The target was the nucleotide exchange factor GrpE from an unclassified Cenarchaeum.

Target sequence: MGDREMVERLFEQLETMQEELHQAKDRREEMYDDMIEAATAFIVANSILDAQDVEIGLMEEQIENIRERIASLLGT

Starting minibinder sequence: STREEVRQGRITARQMKRTLGVQGRRIEALEAAGSDPAVVQRMKAHHAIMLDLYAKFRKYLRFLEAQLREELRRAGLQ

The two are predicted to dock like this:
Amino acid sequence: MGDREMVERLFEQLETMQEELHQAKDRREEMYDDMIEAATAFIVANSILDAQDVEIGLMEEQIENIRERIASLLGT
Amino acid sequence: STREEVRQGRITARQMKRTLGVQGRRIEALEAAGSDPAVVQRMKAHHAIMLDLYAKFRKYLRFLEAQLREELRRAGLQ
């Protein structure tokens, strides 16, 4: 009699605790996914900036080549 | 596991910080060399976006670190 009621209460408590555990795991997984998204966005942004820097360097090189050509023609 | 995730997160954060440092010094060098101010300002704006992403990454990493500490505390209660 009292043992049956006790067992029923323990099963209810266990079920509640198991659900709370599942919800905590879900929240943790969402936070980790957000962290990975930030890292991915950072990597993409870095690649864009690197490409811009390379492009600037190529333009500066071409400008210098033109200046050298002009100087050569004038100094001849 | 939380321990492995924290370990990888710390490695990534160190790499982000190093990358930001290199970018900051590059932008300063271009500014000192008299590069087009409009170009330098665009690079600074992009760098600021990356600083914000790093701050967000650190925020989430700190949450994971707190979770790891709690897991270790619970395991150490035996």

All structures and binding effects described here were predicted by computation, and none was measured.

The first mutant carried L64F in the binder's second helix, where leucine had rested against target M35. It showed better predicted binding and became the baseline. The phenylalanine reached target R28, M31 and Y32 as well as M35, suggesting that the broad ring covered this patch more fully.

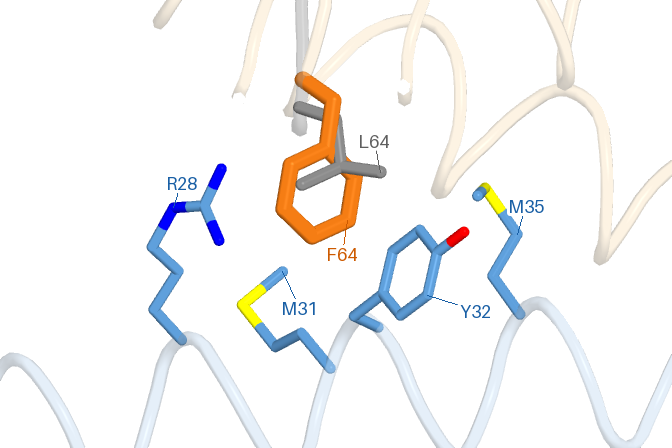
L64F beside target R28, M31, Y32 and M35, with the old side chain gray, the new one orange and target residues blue. Here and below, any dashes link polar atoms that lie close in one sampled model; the text follows the consensus of the predictions, so the two can differ.

M43A/F63K altered two second-helix residues: M43 had touched target L49, D53 and I56, and F63 target M31. The pair pushed predicted binding downward and was dropped. K63 still met target M31, but A43 held no lasting contact. Lost methionine packing was a likely cause, although the mutations were not tested separately.

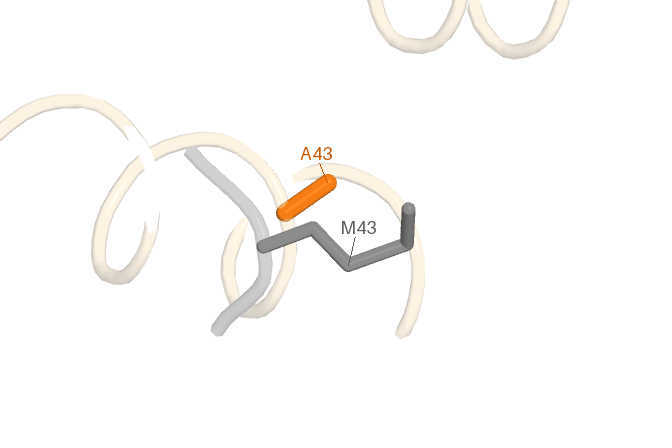
M43A, with the old binder laid onto the new pose and no target residue near enough to draw.

In H47F/Y60I, the histidine had lacked a steady partner, while the tyrosine had lain against target M31, D34 and M35. Recognition was predicted to improve, and both mutations entered the baseline. I60 kept the same neighbors, F47 grazed target L49, and binder R26 gained a salt bridge to target D50. These contacts did not reveal which mutation mattered.

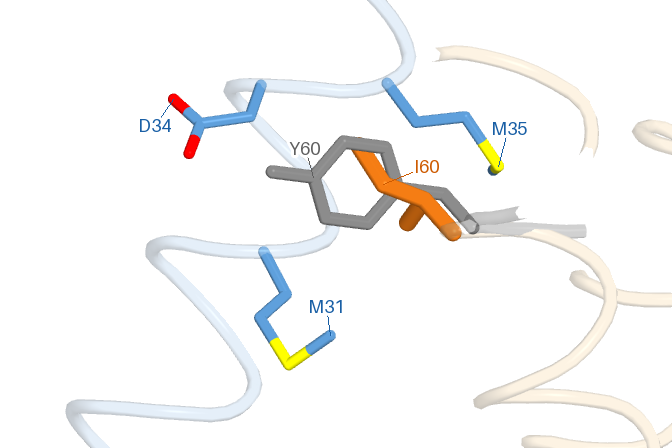
Y60I with target M31, D34 and M35.

I60N/F64L put an amide in place of the isoleucine facing target M31, D34 and M35, and removed the ring facing target R28, M31 and Y32. The net prediction was unaffected binding, so the baseline stood. N60 hydrogen-bonded to the backbone of target M31, and L64 touched target Y32 and M35. The new bond may have offset the loss of the ring.

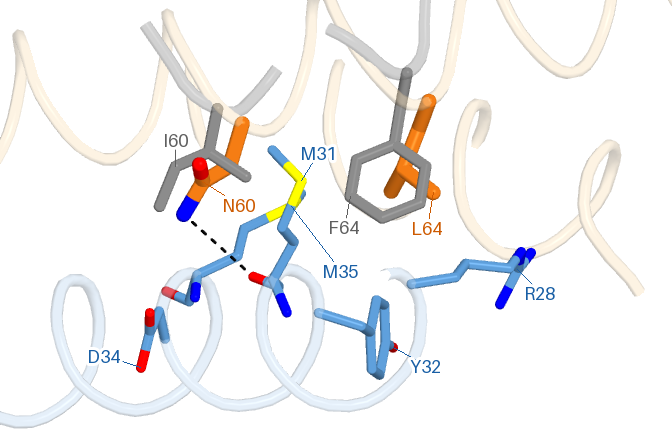
I60N and F64L with target R28, M31, Y32, D34 and M35.

R26Y/S35F replaced a first-helix arginine salt-bridged to target D50 and D53, and a loop serine that touched target I56 and hydrogen-bonded to target E60. With both in place, the binder was expected to bind about the same, and neither was kept. Y26 leaned on target D53 and F35 on target I56, so packing perhaps compensated for the lost polar bonds.

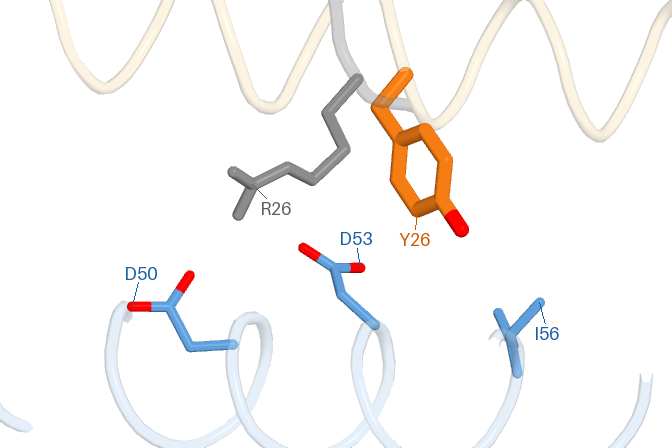
R26Y with target D50, D53 and I56.

R26K/M43E changed the same arginine together with the methionine lying against target L49, Q52 and D53. In the predictions, this mutant performed worse than the baseline and was set aside. Lysine preserved both salt bridges, but E43 brought a negative charge close to target D53. Repulsion and lost packing probably contributed, consistent with the earlier mutant lacking M43.

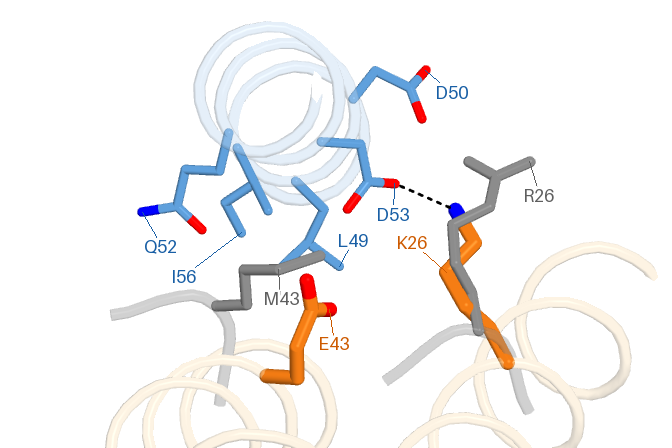
R26K and M43E with target L49, D50, Q52, D53 and I56.

F47Y added a hydroxyl to the binder ring that only brushed target L49. The mutant showed essentially unchanged computed binding, and F47 stayed. Tyrosine settled against target L49 but formed no hydrogen bond across the interface, so the hydroxyl apparently added little.

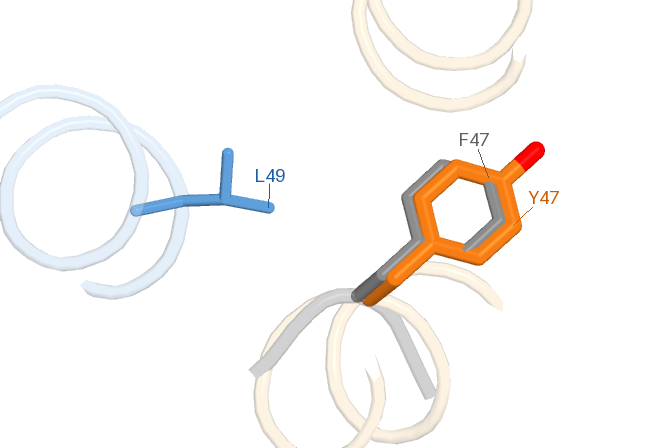
F47Y with target L49.

V39A/H46T shortened two second-helix side chains, the valine beside target I56 and the histidine beside target I48 and L49. Together they moved predicted binding upward and were carried forward. A39 still touched target I56, while T46 retained the histidine's partners, added target A45 and hydrogen-bonded to target Q52. Threonine's methyl and hydroxyl groups plausibly suited this partly polar surface, though the alanine may also have helped.

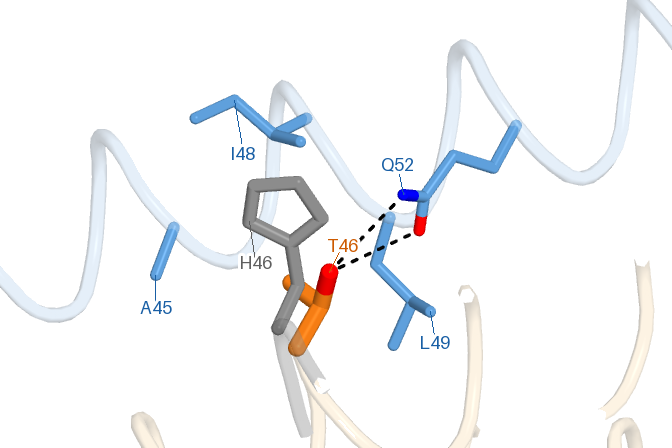
H46T with target A45, I48, L49 and Q52.

A39Y placed a large ring where alanine had met target I56. Recognition was predicted to deteriorate, and alanine was retained. Y39 still contacted target I56, but the hydrogen bonds from binder S35 to target E60 and from binder T46 to target Q52 disappeared. The extra bulk may have disturbed the neighboring fit.

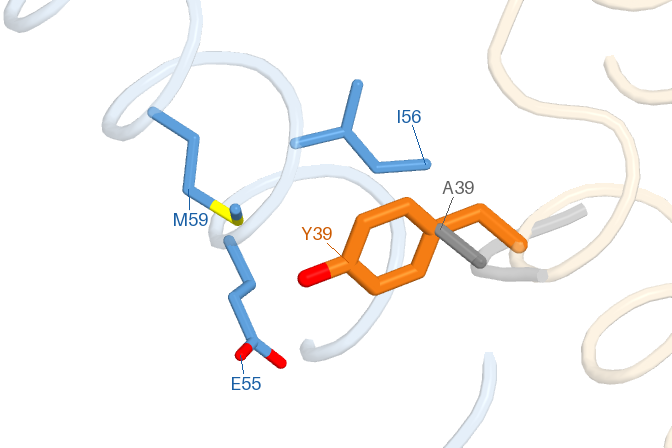
A39Y with target E55, I56 and M59.

L20E/I27T made two first-helix positions more polar: L20 had contacted target F42, and I27 target L49. The result was far poorer predicted binding, and the baseline was kept. No reliable bound arrangement emerged, so new contacts could not be assigned. Burying a carboxylate against a phenyl ring would be costly, but the threonine could have shared the blame.

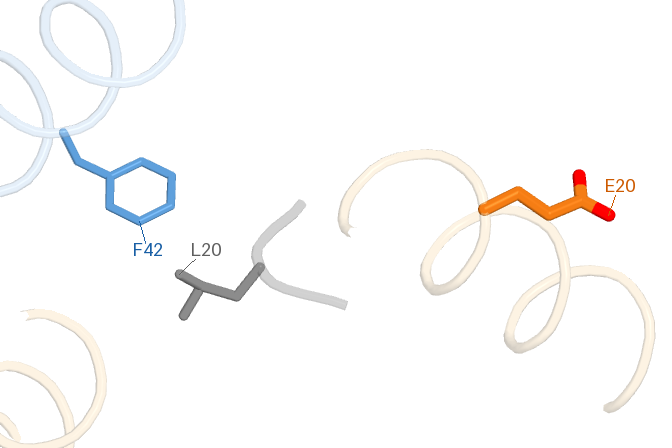
L20E with target F42, the mutant laid onto the earlier design's pose.

A39L/F64R enlarged the alanine next to target I56 and replaced the ring on target R28, M31 and Y32. So altered, the binder was expected to bind worse, and the pair was discarded. L39 reached target E55, I56 and M59, but R64 sat near the like charge of target R28, which lost its bonds to binder T2 and E5. Repulsion was a reasonable explanation, with bulk at position 39 another possibility.

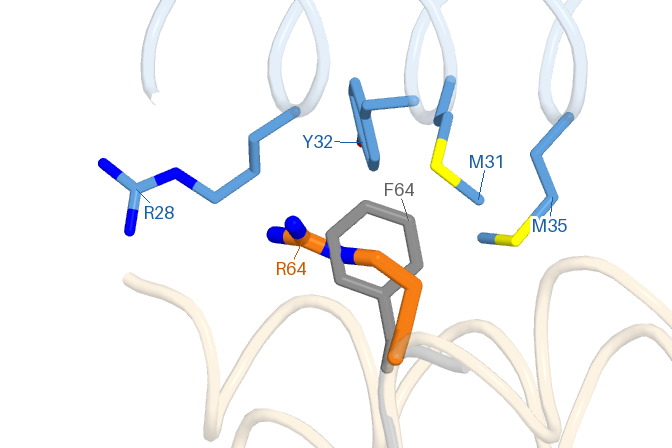
F64R with target R28, M31, Y32 and M35.

L20M/L53V exchanged a leucine on each helix; both had touched target F42, and L53 also target A41. The mutant was computed to perform on par with the baseline and was not adopted. Those contacts persisted, and V53 added target A38. The patch seemed to accept nonpolar side chains of different shapes.

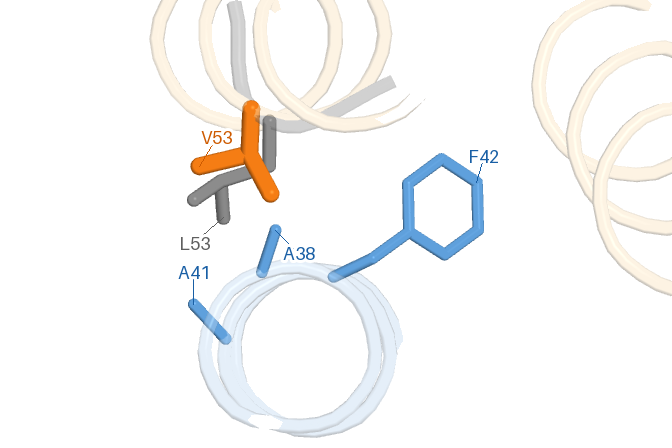
L53V with target A38, A41 and F42.

S35F, now alone, replaced the loop serine hydrogen-bonded to target E60. This mutant showed about the same predicted binding, and serine remained. The ring lay against target I56 and E60, apparently an even trade of a hydrogen bond for packing.

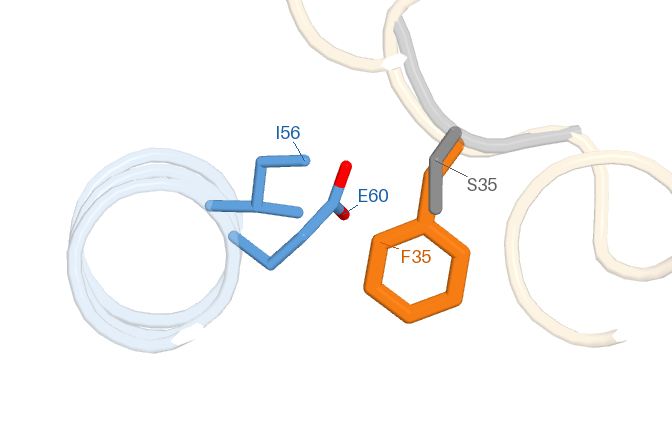
S35F with target I56 and E60.

E5Q/L53K neutralized a first-helix glutamate that paired with target R28 and touched target Y32, and put a charge on the position facing target A41 and F42. Predicted binding moved in neither direction, leaving the baseline as it was. Q5 hydrogen-bonded to target R28, while K53 kept the leucine's contacts, presumably through the hydrocarbon part of its side chain.

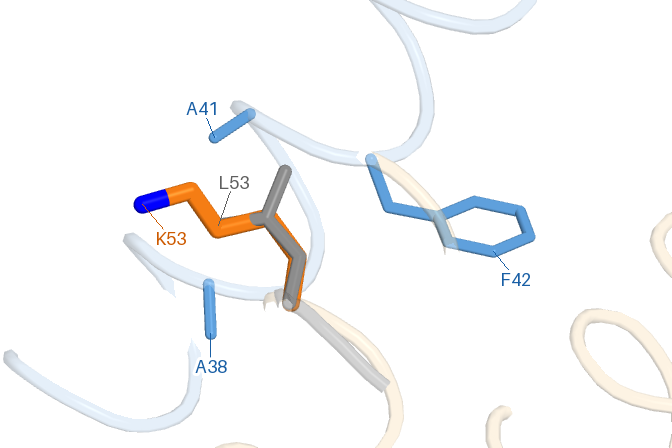
L53K with target A38, A41 and F42.

I60Y restored the starting tyrosine where isoleucine contacted target M31, D34 and M35. Recognition was predicted to continue much as before, and I60 stayed. Tyrosine kept these neighbors and added a hydrogen bond to target D34 without evident benefit. This hinted that H47F had mattered in the earlier H47F/Y60I gain, although the baseline had since changed.

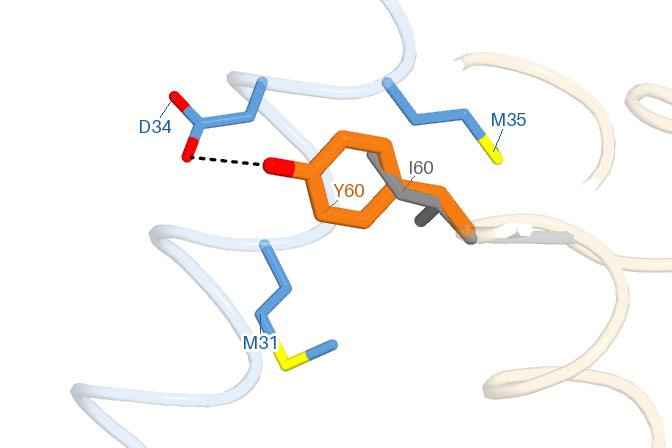
I60Y with target M31, D34 and M35.

M50S/I60E changed that isoleucine along with a second-helix methionine spanning target F42, A45, N46 and L49. The computed verdict was much poorer binding, and neither mutation was retained. The complex could not be modelled with confidence. Serine probably left a gap in the middle of the interface, and glutamate may have been repelled by target D34, but the effects could not be separated.

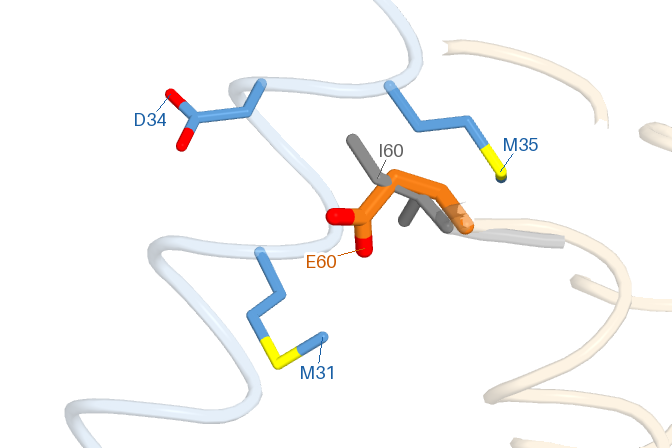
I60E with target M31, D34 and M35, the mutant laid onto the earlier design's pose.

M16I/F63V introduced branched side chains where first-helix M16 met target F42 and second-helix F63 met target M31. With these in place, the binder was expected to bind about equally well, and the baseline held. Both contacts survived, suggesting that neither required the original side chain's shape.

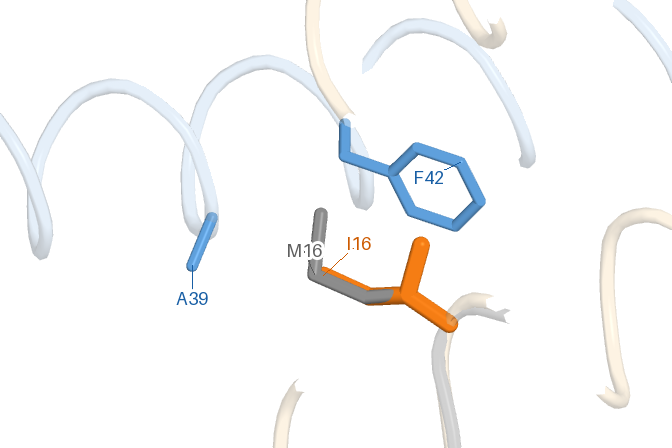
M16I with target A39 and F42.

F57D/F64Y altered two second-helix rings, F57 against target M35 and A39, and F64 against target R28, M31 and Y32. The mutant was predicted to perform far worse than the baseline and was rejected. Its placement on the target was too uncertain to read contacts from. A short, charged aspartate on a nonpolar patch seemed the likelier cause, though the added hydroxyl was never tested alone.

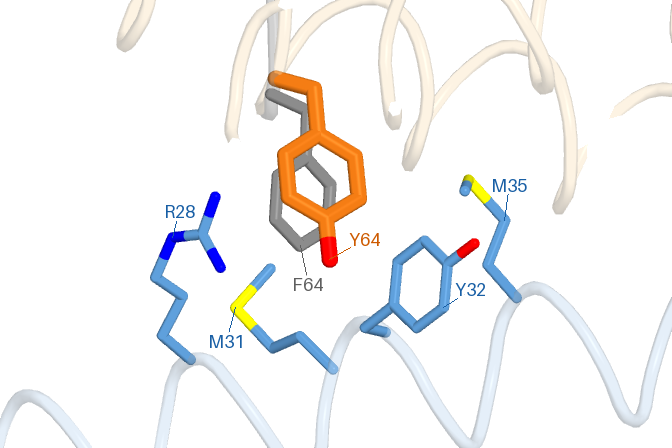
F64Y with target R28, M31, Y32 and M35, the mutant laid onto the earlier design's pose.

The best design of the series carried V39A/H46T/H47F/Y60I/L64F. It had a confidently modelled interface and far better predicted binding than the start.

Final sequence: STREEVRQGRITARQMKRTLGVQGRRIEALEAAGSDPAAVQRMKATFAIMLDLYAKFRKILRFFEAQLREELRRAGLQ

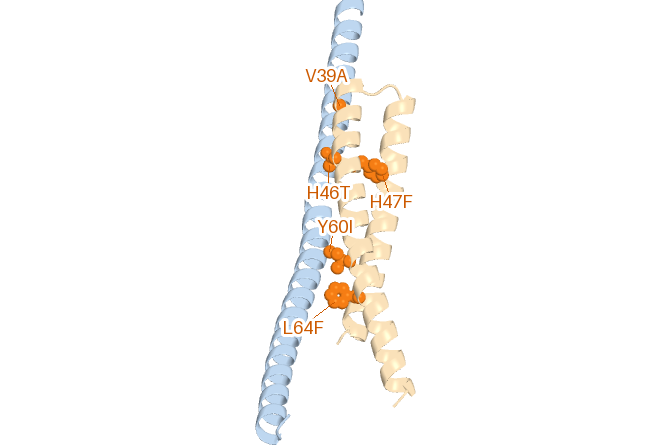
The whole final complex, with the target pale blue, the binder pale orange and side chains that differ from the start as orange spheres.

Overall, the predictions favored a largely nonpolar binder face running along the target's helical surface. At its center, binder L20, I27, M50 and F57 covered target M35, A39, F42, A45 and L49. Every large predicted loss involved polar or acidic replacements within this group, always in double mutants. Toward one end, an aromatic ring at binder position 64 suited target R28, M31 and Y32. Toward the other, the favored combination was a long nonpolar residue at 43, a small one at 39 and threonine at 46, with phenylalanine or tyrosine at 47.

Binder positions 5, 16, 26, 35, 53, 60 and 63 each tolerated some alternatives that kept contact with the target, and position 20 accepted methionine. The predictions argued against shortening the methionines at 43 and 50, placing a bulky ring at 39, putting acids on the nonpolar center, and setting like charges beside target R28, D53 or possibly D34.